Editing a nanobody against a Burkholderiales response regulator

The target is a response regulator from Burkholderiales, possibly just one domain of it: SAGLGQGSCFRLWLPYLPPSTPVLRTGNTADPSILKGLRVLLVDDSLEGLEGFRSLLELEGAQVRAESSPEAALEAASESEFDLILSDIGMPTMSGYELIAKLRELPACRVVPAIALTGFGREQDAAEALRAGFDAHLGKPVTLNALLVAIGGNLGKSSEY

Starting nanobody, numbered sequentially along the chain: QVKLEESGGGLVQAGGSLRLSCAASERTVHILNMAWFRQAPGAEREFVAVIRLLSGGAYYADSVKGRFTISRDNAKVTVYLQMNNLKREDTAVYFCAVRERGSGLLRASSYAYWGQGTQVTVSS

In silico complex, binder last:
């Protein structure tokens, strides 16, 4: 992937984003109800960011297990089942890449969608995230809308006439 | 409400190949996984393969690993199961399934929506 050397801009890198078209498409990308009851493992060593995003997700009905270290995240994943993993990449002791590789060794996590959270100024290669075991990546700060687009997007087009 | 339609089953000799398709008639979300299960006569449904729709990452039952390949078409909500080097033990009705939530994607009880099934019969 190519990095951006300009400004303080976060880019959303999702291989499944709908293509830009001249025809407006309806989708369920902005429907927060997908989060209701969704069990989320959220990993980020920034406590302020962790609590902020946890609170946002919980307001929409998600069941969030928030962990500030990769070791705690591994313990949580061995004790509980999750529907979605959100993990920072740049963490001390164990990077998010190392974390997801270890999580994929757990049978319960092998099939759980995982999204890498990338920091300011670090444009992570989508190929590197996929190689490590992530399914997509989002730039920090992660907004609710960006997450909903990533997980709620329609892989196919609705029937339209 | 997701409606699933399997196709591609049939009769094939041992060592042969078949390709199954599963098309969703309605929208699915990227977080969902689509899976193939199979049910031999007199047996419980057993897991065959699953694909994470978000990336295309796949996981297989040990009995089919190396012989079966699950894939997806991002432009359509369609998942394929390429079955090579088929054995008599692969004879079963093959079901496509989609889960709505929860981990434990290897268990049939984790799936909310099912297709009608397509028969695969492997003969000598």
């Amino acid at each position: 992937s190519a990095g951006l050397g300009q400004g303080s801009c976060f880019r959303l890198w999702l291989p499944y984003l709908p293509p830009s078209t001249p025809v407006l498409r309806t989708g369920n990308t902005a429907d927060p109800s997908i989060l209701k009851g969704l069990r989320v493992l959220l990993v980020d060593d920034s406590l302020e960011g962790l609590e902020g995003f946890r609170s946002l997700l919980e307001l929409e009905g998600a069941q969030v297990r928030a962990e500030s270290s990769p070791e705690a995240a591994l313990e949580a994943a061995s004790e509980s089942e999750f529907d979605l993993i959100l993990s920072d990449i740049g963490m001390p002791t164990m990077s998010g890449y190392e974390l997801i590789a270890k999580l994929r060794e757990l049978p319960a996590c092998r099939v759980v969608p995982a999204i890498a959270l990338t920091g300011f100024g670090r444009e992570q290669d989508a190929a590197e995230a996929l190689r490590a075991g992530f399914d997509a990546h989002l730039g920090k700060p992660v907004t609710l809308n960006a997450l909903l687009v990533a997980i709620g997007g329609n892989l196919g087009k609705s029937s339209e006439y | 409400q997701v409606k699933l339609e399997e196709s591609g089953g049939g009769l094939v000799q041992a060592g042969g190949s078949l390709r199954l398709s599963c098309a969703a008639s309605e929208r699915t979300v990227h977080i969902l996984n689509m899976a193939w299960f199979r049910q031999a006569p007199g047996a419980e449904r057993e897991f065959v393969a699953v694909i994470r729709l978000l990336s295309g990452g796949a996981y297989y039952a040990d009995s089919v690993k190396g012989r079966f390949t699950i894939s997806r078409d991002n432009a359509k909500v369609t998942v394929y199961l390429q079955m090579n080097n088929l054995k008599r033990e692969d004879t079963a009705v093959y079901f496509c399934a989609v889960r709505e939530r929860g981990s434990g994607l290897l268990r049939a009880s984790s799936y909310a929506y099912w297709g009608q099934g397509t028969q695969v019969t492997v003969s000598s």

Nothing was measured in the lab: every structure and every effect below comes from computational prediction.

1. R27N+Y59F+G104Y was predicted to be very harmful, so the starting design remained the baseline. The binder's Y59, in CDR2, had packed against and hydrogen-bonded to target R110, and phenylalanine lacks the hydroxyl for that bond. Binder R27 (CDR1) and G104 (CDR3) had only grazed the target. The mutant could not be placed reliably, and no single edit could be blamed.

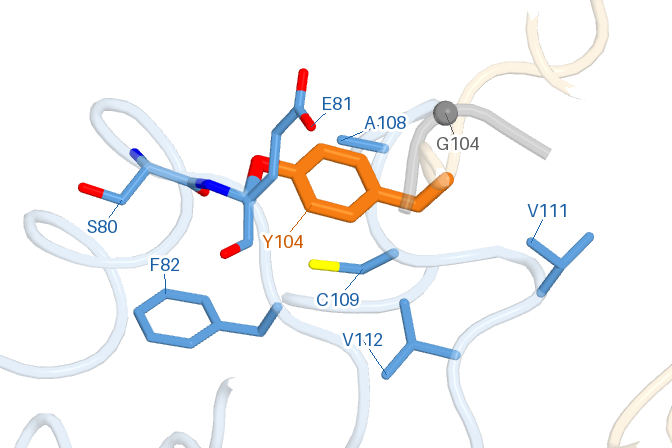
G104Y near target E81, F82 and V111, with the old side chain gray, the new one orange and target residues blue. The close-ups each come from a single predicted structure, whose polar contacts are dashed; the text goes by what most predictions agree on, which may be fewer bonds.

2. With T28S, in CDR1, predicted affinity decreased. The threonine had only brushed target N154, and serine made no lasting contact. The binder shifted: its H30 and I31 stopped packing against target I151 and L38, respectively, while its L32 reached target P113. Removing the methyl group may have affected the loop indirectly, but the contacts gave no clear cause.

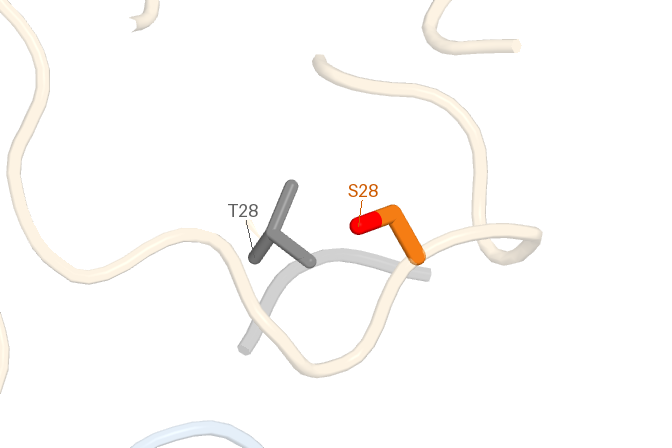
T28S, with the old binder laid onto the new pose and no target residue near enough to draw.

3. N33T+L105G was predicted to be helpful and became the baseline. Binder N33 (CDR1) had hydrogen-bonded to the backbone of target V111, and L105 (CDR3) had packed against that valine; both smaller replacements just skimmed it. The binder moved, trading the same packing contacts as in mutant 2, and its R99 approached the like-charged target R39. Trimming both side chains may have eased the fit around V111, but neither edit was tested alone.

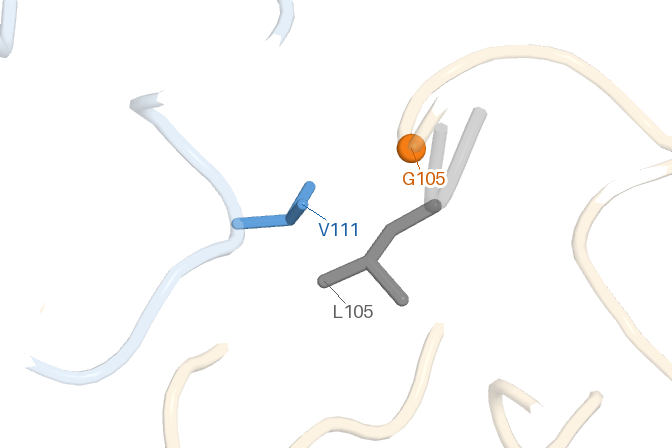
L105G beside target V111.

4. Predicted affinity decreased sharply for R27E+Y59Q+R107N. The binder lost the packing of R27 against target G156 and the salt bridge from its CDR3 residue R107 to target E81, which neutral asparagine cannot form. Binder Q59 still lay against target R110, though without an aromatic ring, and the pose moved. Any of these losses could have contributed.

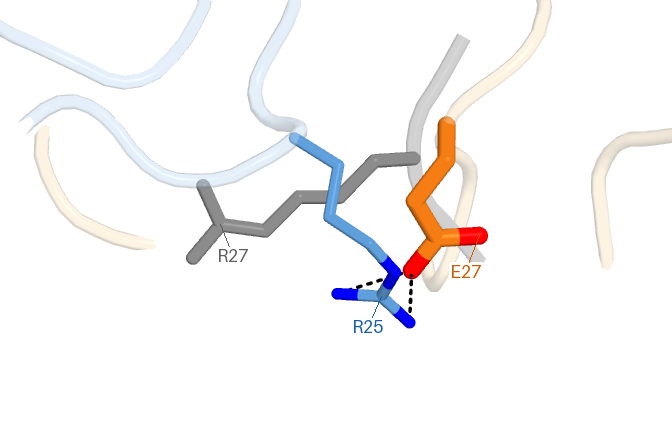
R27E and target R25, with the old binder laid onto the new pose.

5. R27W+R52D+R101Y also brought a large decrease in predicted affinity, and no dependable pose emerged. In the baseline, binder R52 (CDR2) formed a salt bridge with target D135, hydrogen-bonded to the R110 backbone and packed against R104, V111 and V112. Binder R101 (CDR3) bonded to the target's K36 backbone and lay against L38. Putting an acid opposite D135 was a likely problem, though the other two edits clouded the picture.

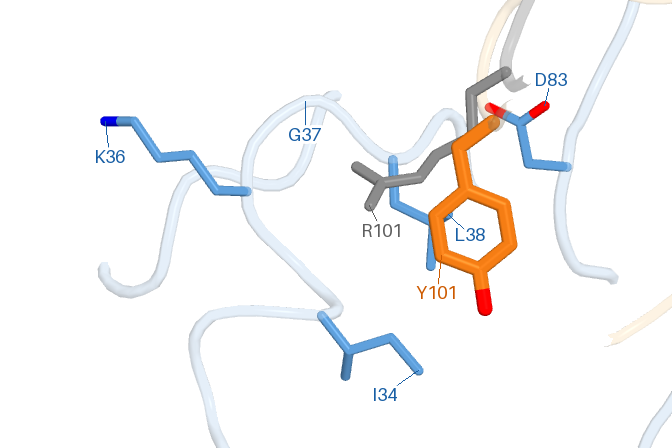
R101Y near target I34, K36, L38 and D83, with the mutant laid onto the baseline pose.

6. R52E alone was predicted to be very harmful, again leaving the binder's placement uncertain. Glutamate can neither donate arginine's hydrogen bond to the target's R110 backbone nor pair with D135, which it would be expected to repel. The original arginine sat close to target R104, another positive charge, but its favorable contacts apparently outweighed that drawback.

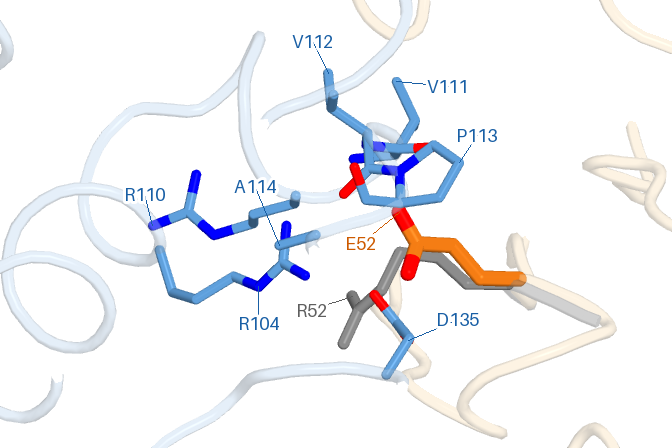
R52E near target R104, R110, V111 and D135, with the mutant laid onto the baseline pose.

7. For L32F, in CDR1, predicted affinity increased, and this mutant became the baseline. Leucine had packed only against target P113, whereas phenylalanine also reached I34 and L38. The larger ring probably covered this hydrophobic patch more completely. Elsewhere, binder R27 gained a hydrogen bond to target S158, binder H30 and T33 packed against target G156 and V111, respectively, and binder R99 was no longer close to target R39.

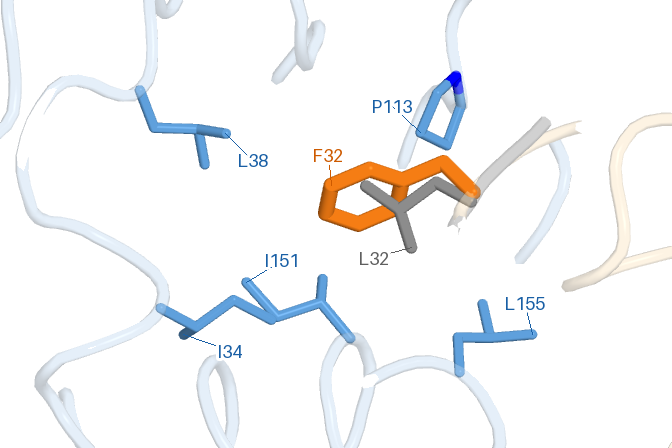
L32F among target I34, L38, P113 and I151.

8. L54R, in CDR2, was predicted to be strongly harmful. Leucine had rested on target I115, D135 and A136. Of those, arginine kept only D135, without forming a salt bridge, and it added a hydrogen bond to the target's V149 backbone. The binder shifted, and its R27 and H30 lost contacts with the target's C-terminal tail. The new polar bond seemed a poor exchange for leucine's nonpolar packing.

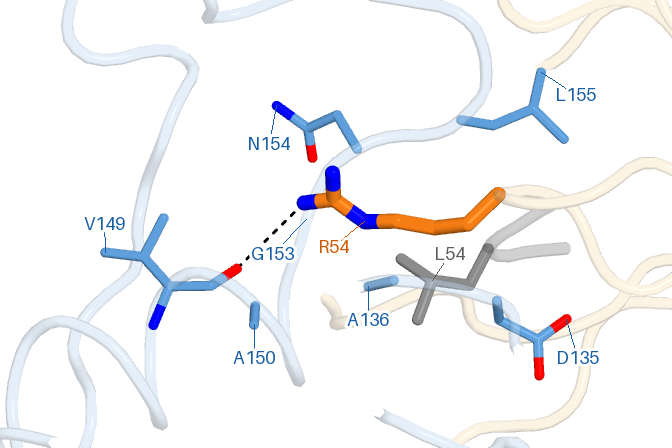
L54R near target D135, A136 and V149.

9. Y59R caused a steep decrease in predicted affinity. The binder's new arginine still packed against target R110, but tyrosine's hydrogen bond gave way to two positive charges side by side, a plausible source of repulsion. Binder F32 also exchanged target L38 for I151, and binder L54 lost target A136.

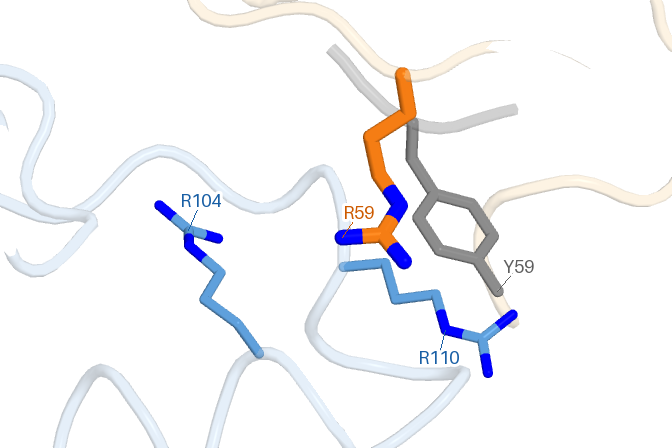
Y59R beside target R104 and R110.

10. Predicted affinity decreased greatly with L54A. Alanine hardly reached target D135 and left I115 and A136 uncontacted, while binder R27 lost its bond to target S158. Since both a long charged side chain and a tiny nonpolar one had fared badly, the position seemed to need hydrophobic bulk like leucine's.

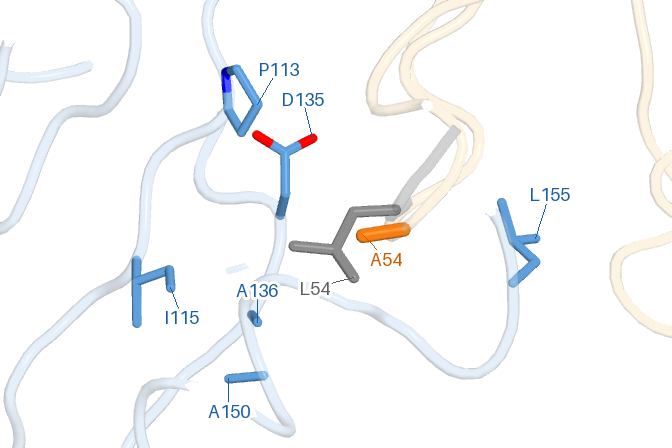
L54A near target I115, D135 and A136.

11. L106F, in CDR3, was predicted to be harmless but offered no gain, so it was not kept. The ring packed against target R110 and V111, which leucine had only grazed. Binder H30 rearranged its contacts, gaining a bond to the target's I151 backbone, while binder Y59 lost its hydrogen bond to target R110. The changes may have cancelled out, and that tyrosine bond appeared dispensable here.

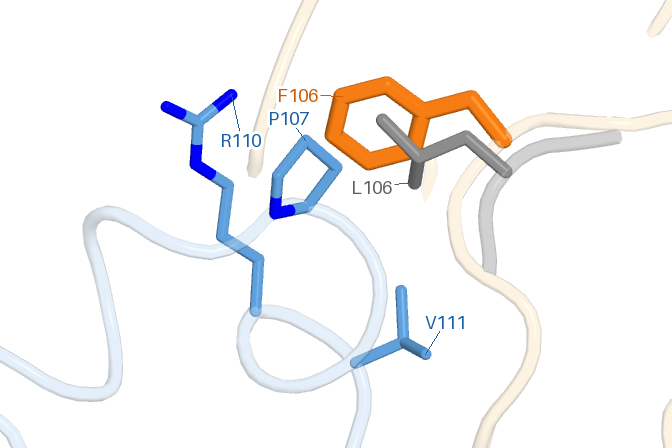
L106F beside target P107, R110 and V111.

12. The CDR3 mutant R101N+G102R+Y111H was predicted to be harmful. Binder R101 had hydrogen-bonded to the backbones of target I34 and K36 and packed against L38; the shorter asparagine made neither bond. Binder R102 kept glycine's backbone bond to target R39 and added packing against G37, but lost the bond to D83. Histidine at binder position 111 gave up only a faint contact. The missing hydrogen bonds were a plausible cause, though the edits were not separated.

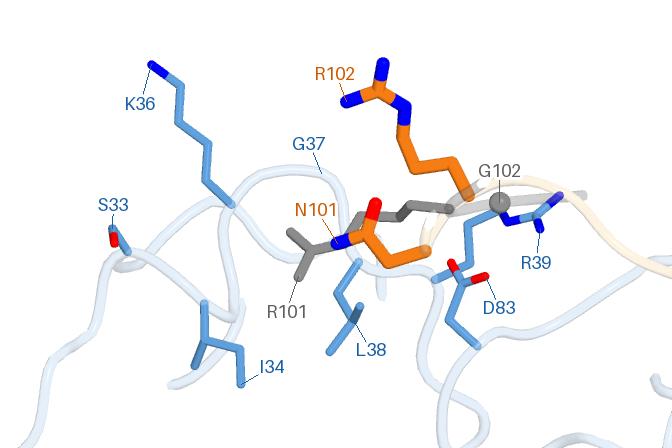
R101N and G102R near target I34, K36, G37, R39 and D83.

13. T28E left predicted affinity about unchanged and was not kept. The binder's threonine had made a marginal contact with target K157, and glutamate formed no stable interaction despite the opposite charge. That tolerance argued against the threonine methyl being essential, leaving the earlier serine result unexplained.

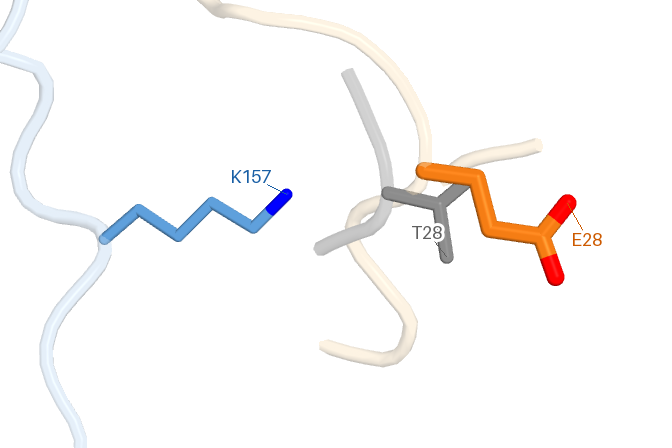
T28E near target K157.

14. E100R+L106F+Y111F, all in CDR3, was predicted to be helpful and became the baseline. Binder F106 again packed against target R110 and V111, but neither R100 nor F111 of the binder held a target contact. The pose shifted: binder R99 gained a hydrogen bond to the target's F82 backbone, while CDR1 lost contacts with target I34, K157 and S158. Since L106F alone had been neutral, the other edits may have helped indirectly, through loop shape or charge.

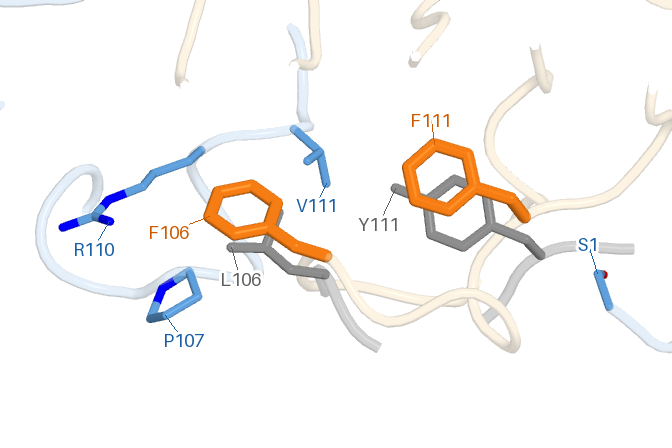
L106F and Y111F, with target S1, P107, R110 and V111.

15. L54S+R99K+A112E produced a large decrease in predicted affinity, with no trustworthy pose. Serine removed hydrophobic bulk at binder position 54, consistent with the earlier losses there. Binder R99 had formed a salt bridge with target D83, bonded to the F82 backbone and packed against V111; lysine keeps the charge but has a different hydrogen-bonding geometry. Binder A112 had made no lasting contact. Each edit's share remained unknown.

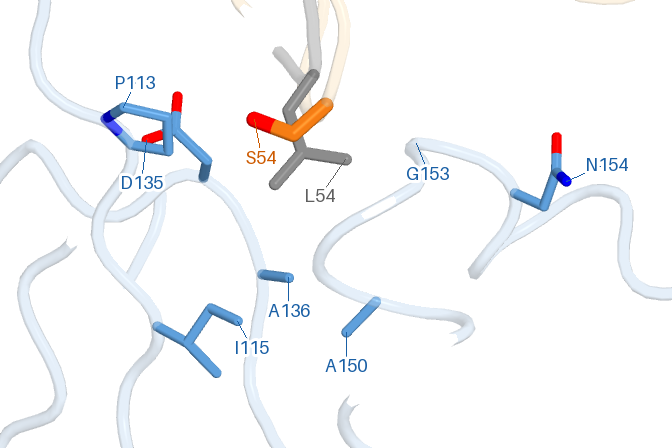
L54S near target I115, D135 and A136.

16. R52Y+R100V+F106Q was predicted to be severely harmful, and this complex could not be modelled convincingly either. Tyrosine cannot reproduce the salt bridge from binder R52 to target D135, and glutamine removed the ring lying against target R110 and V111. Binder R100 had no direct contact to lose. Given the R52E result, position 52 was the leading suspect.

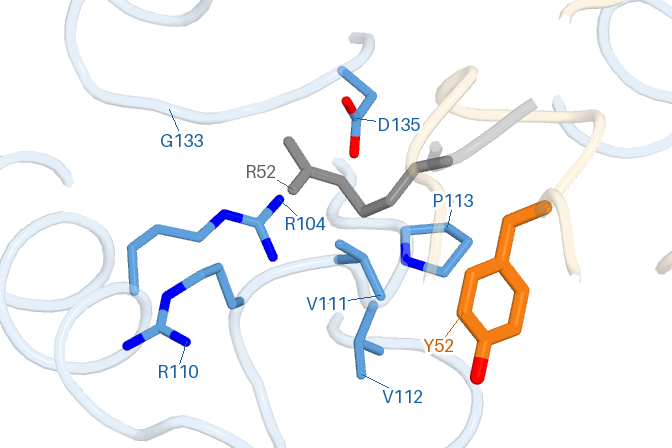
R52Y near target R104, R110, V111 and D135.

17. R27D was predicted to be harmless, and the baseline stayed as it was. Neither residue engaged the target consistently, although the pose moved and binder F32 regained target I34. Tolerance of a charge reversal suggested that position 27 mattered little, and that the earlier mutants involving it probably suffered from their other edits.

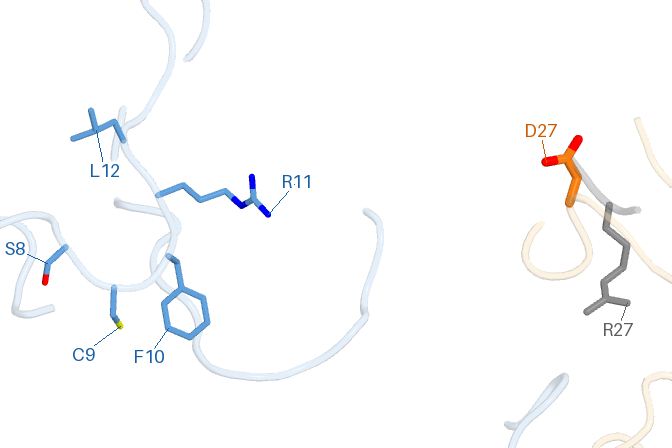
R27D near target S8, C9, F10, R11 and L12.

18. Reverting with F106L made no appreciable difference to predicted affinity, so the baseline kept phenylalanine. The pose shifted, and leucine returned to light contact with target P107, R110 and V111. The swap had now been neutral in both directions, which pointed to E100R, Y111F or the two together as the source of the gain in mutant 14.

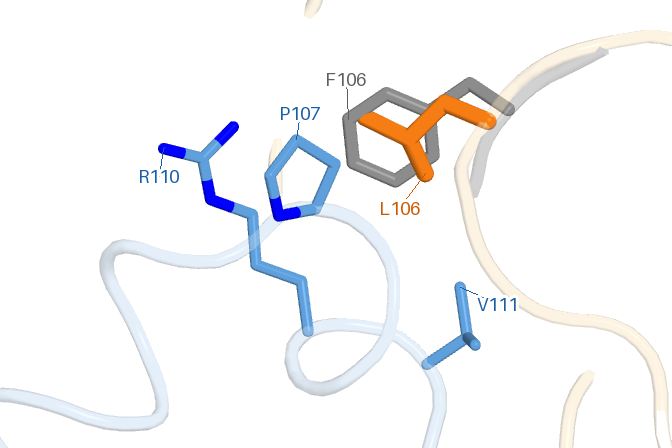
F106L beside target P107, R110 and V111.

The best design overall was mutant 14, carrying L32F+N33T+E100R+L105G+L106F+Y111F relative to the start. Its interface was modelled with confidence, and its predicted affinity was far higher than the starting design's.

Final sequence: QVKLEESGGGLVQAGGSLRLSCAASERTVHIFTMAWFRQAPGAEREFVAVIRLLSGGAYYADSVKGRFTISRDNAKVTVYLQMNNLKREDTAVYFCAVRRRGSGGFRASSFAYWGQGTQVTVSS

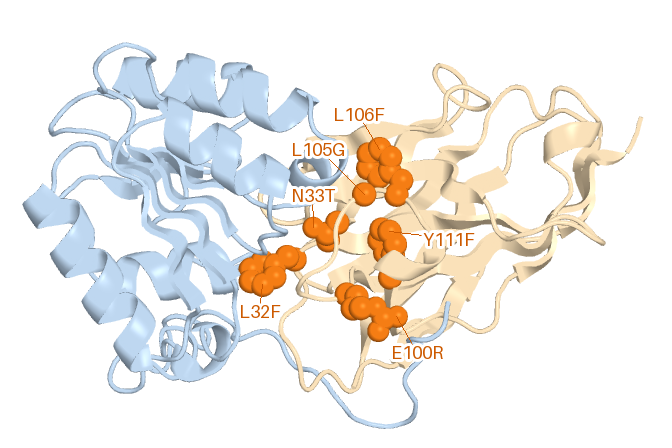
The whole final complex, with the target pale blue, the binder pale orange and side chains that differ from the start as orange spheres.

For this target, the predictions favor a binder that covers nonpolar patches while pairing with nearby acids and exposed backbone. The clearest preferences, from single edits, are for arginine at binder position 52 to meet target D135 and the R110 backbone, leucine-like bulk at 54 near target A136, and phenylalanine at 32 over target L38 and P113. At binder position 59, tyrosine is favored over a positive charge beside target R110.

With less direct evidence, the predictions favor keeping binder R99 paired with target D83, R101 bonded to the target's I34 and K36 backbones, and G102 bonded to target R39 and D83. Binder H30 and S55 also hydrogen-bonded to the target in the final model but were never edited. Binder T33, which ended up bonded to the target's V111 backbone, is supported only together with G105, and R100 only together with F111.

The predictions leave room for aspartate at binder position 27, glutamate at 28, and either leucine or phenylalanine at 106. They weigh against an acid at 52, a small or charged side chain at 54, arginine at 59 and, for unclear reasons, serine at 28.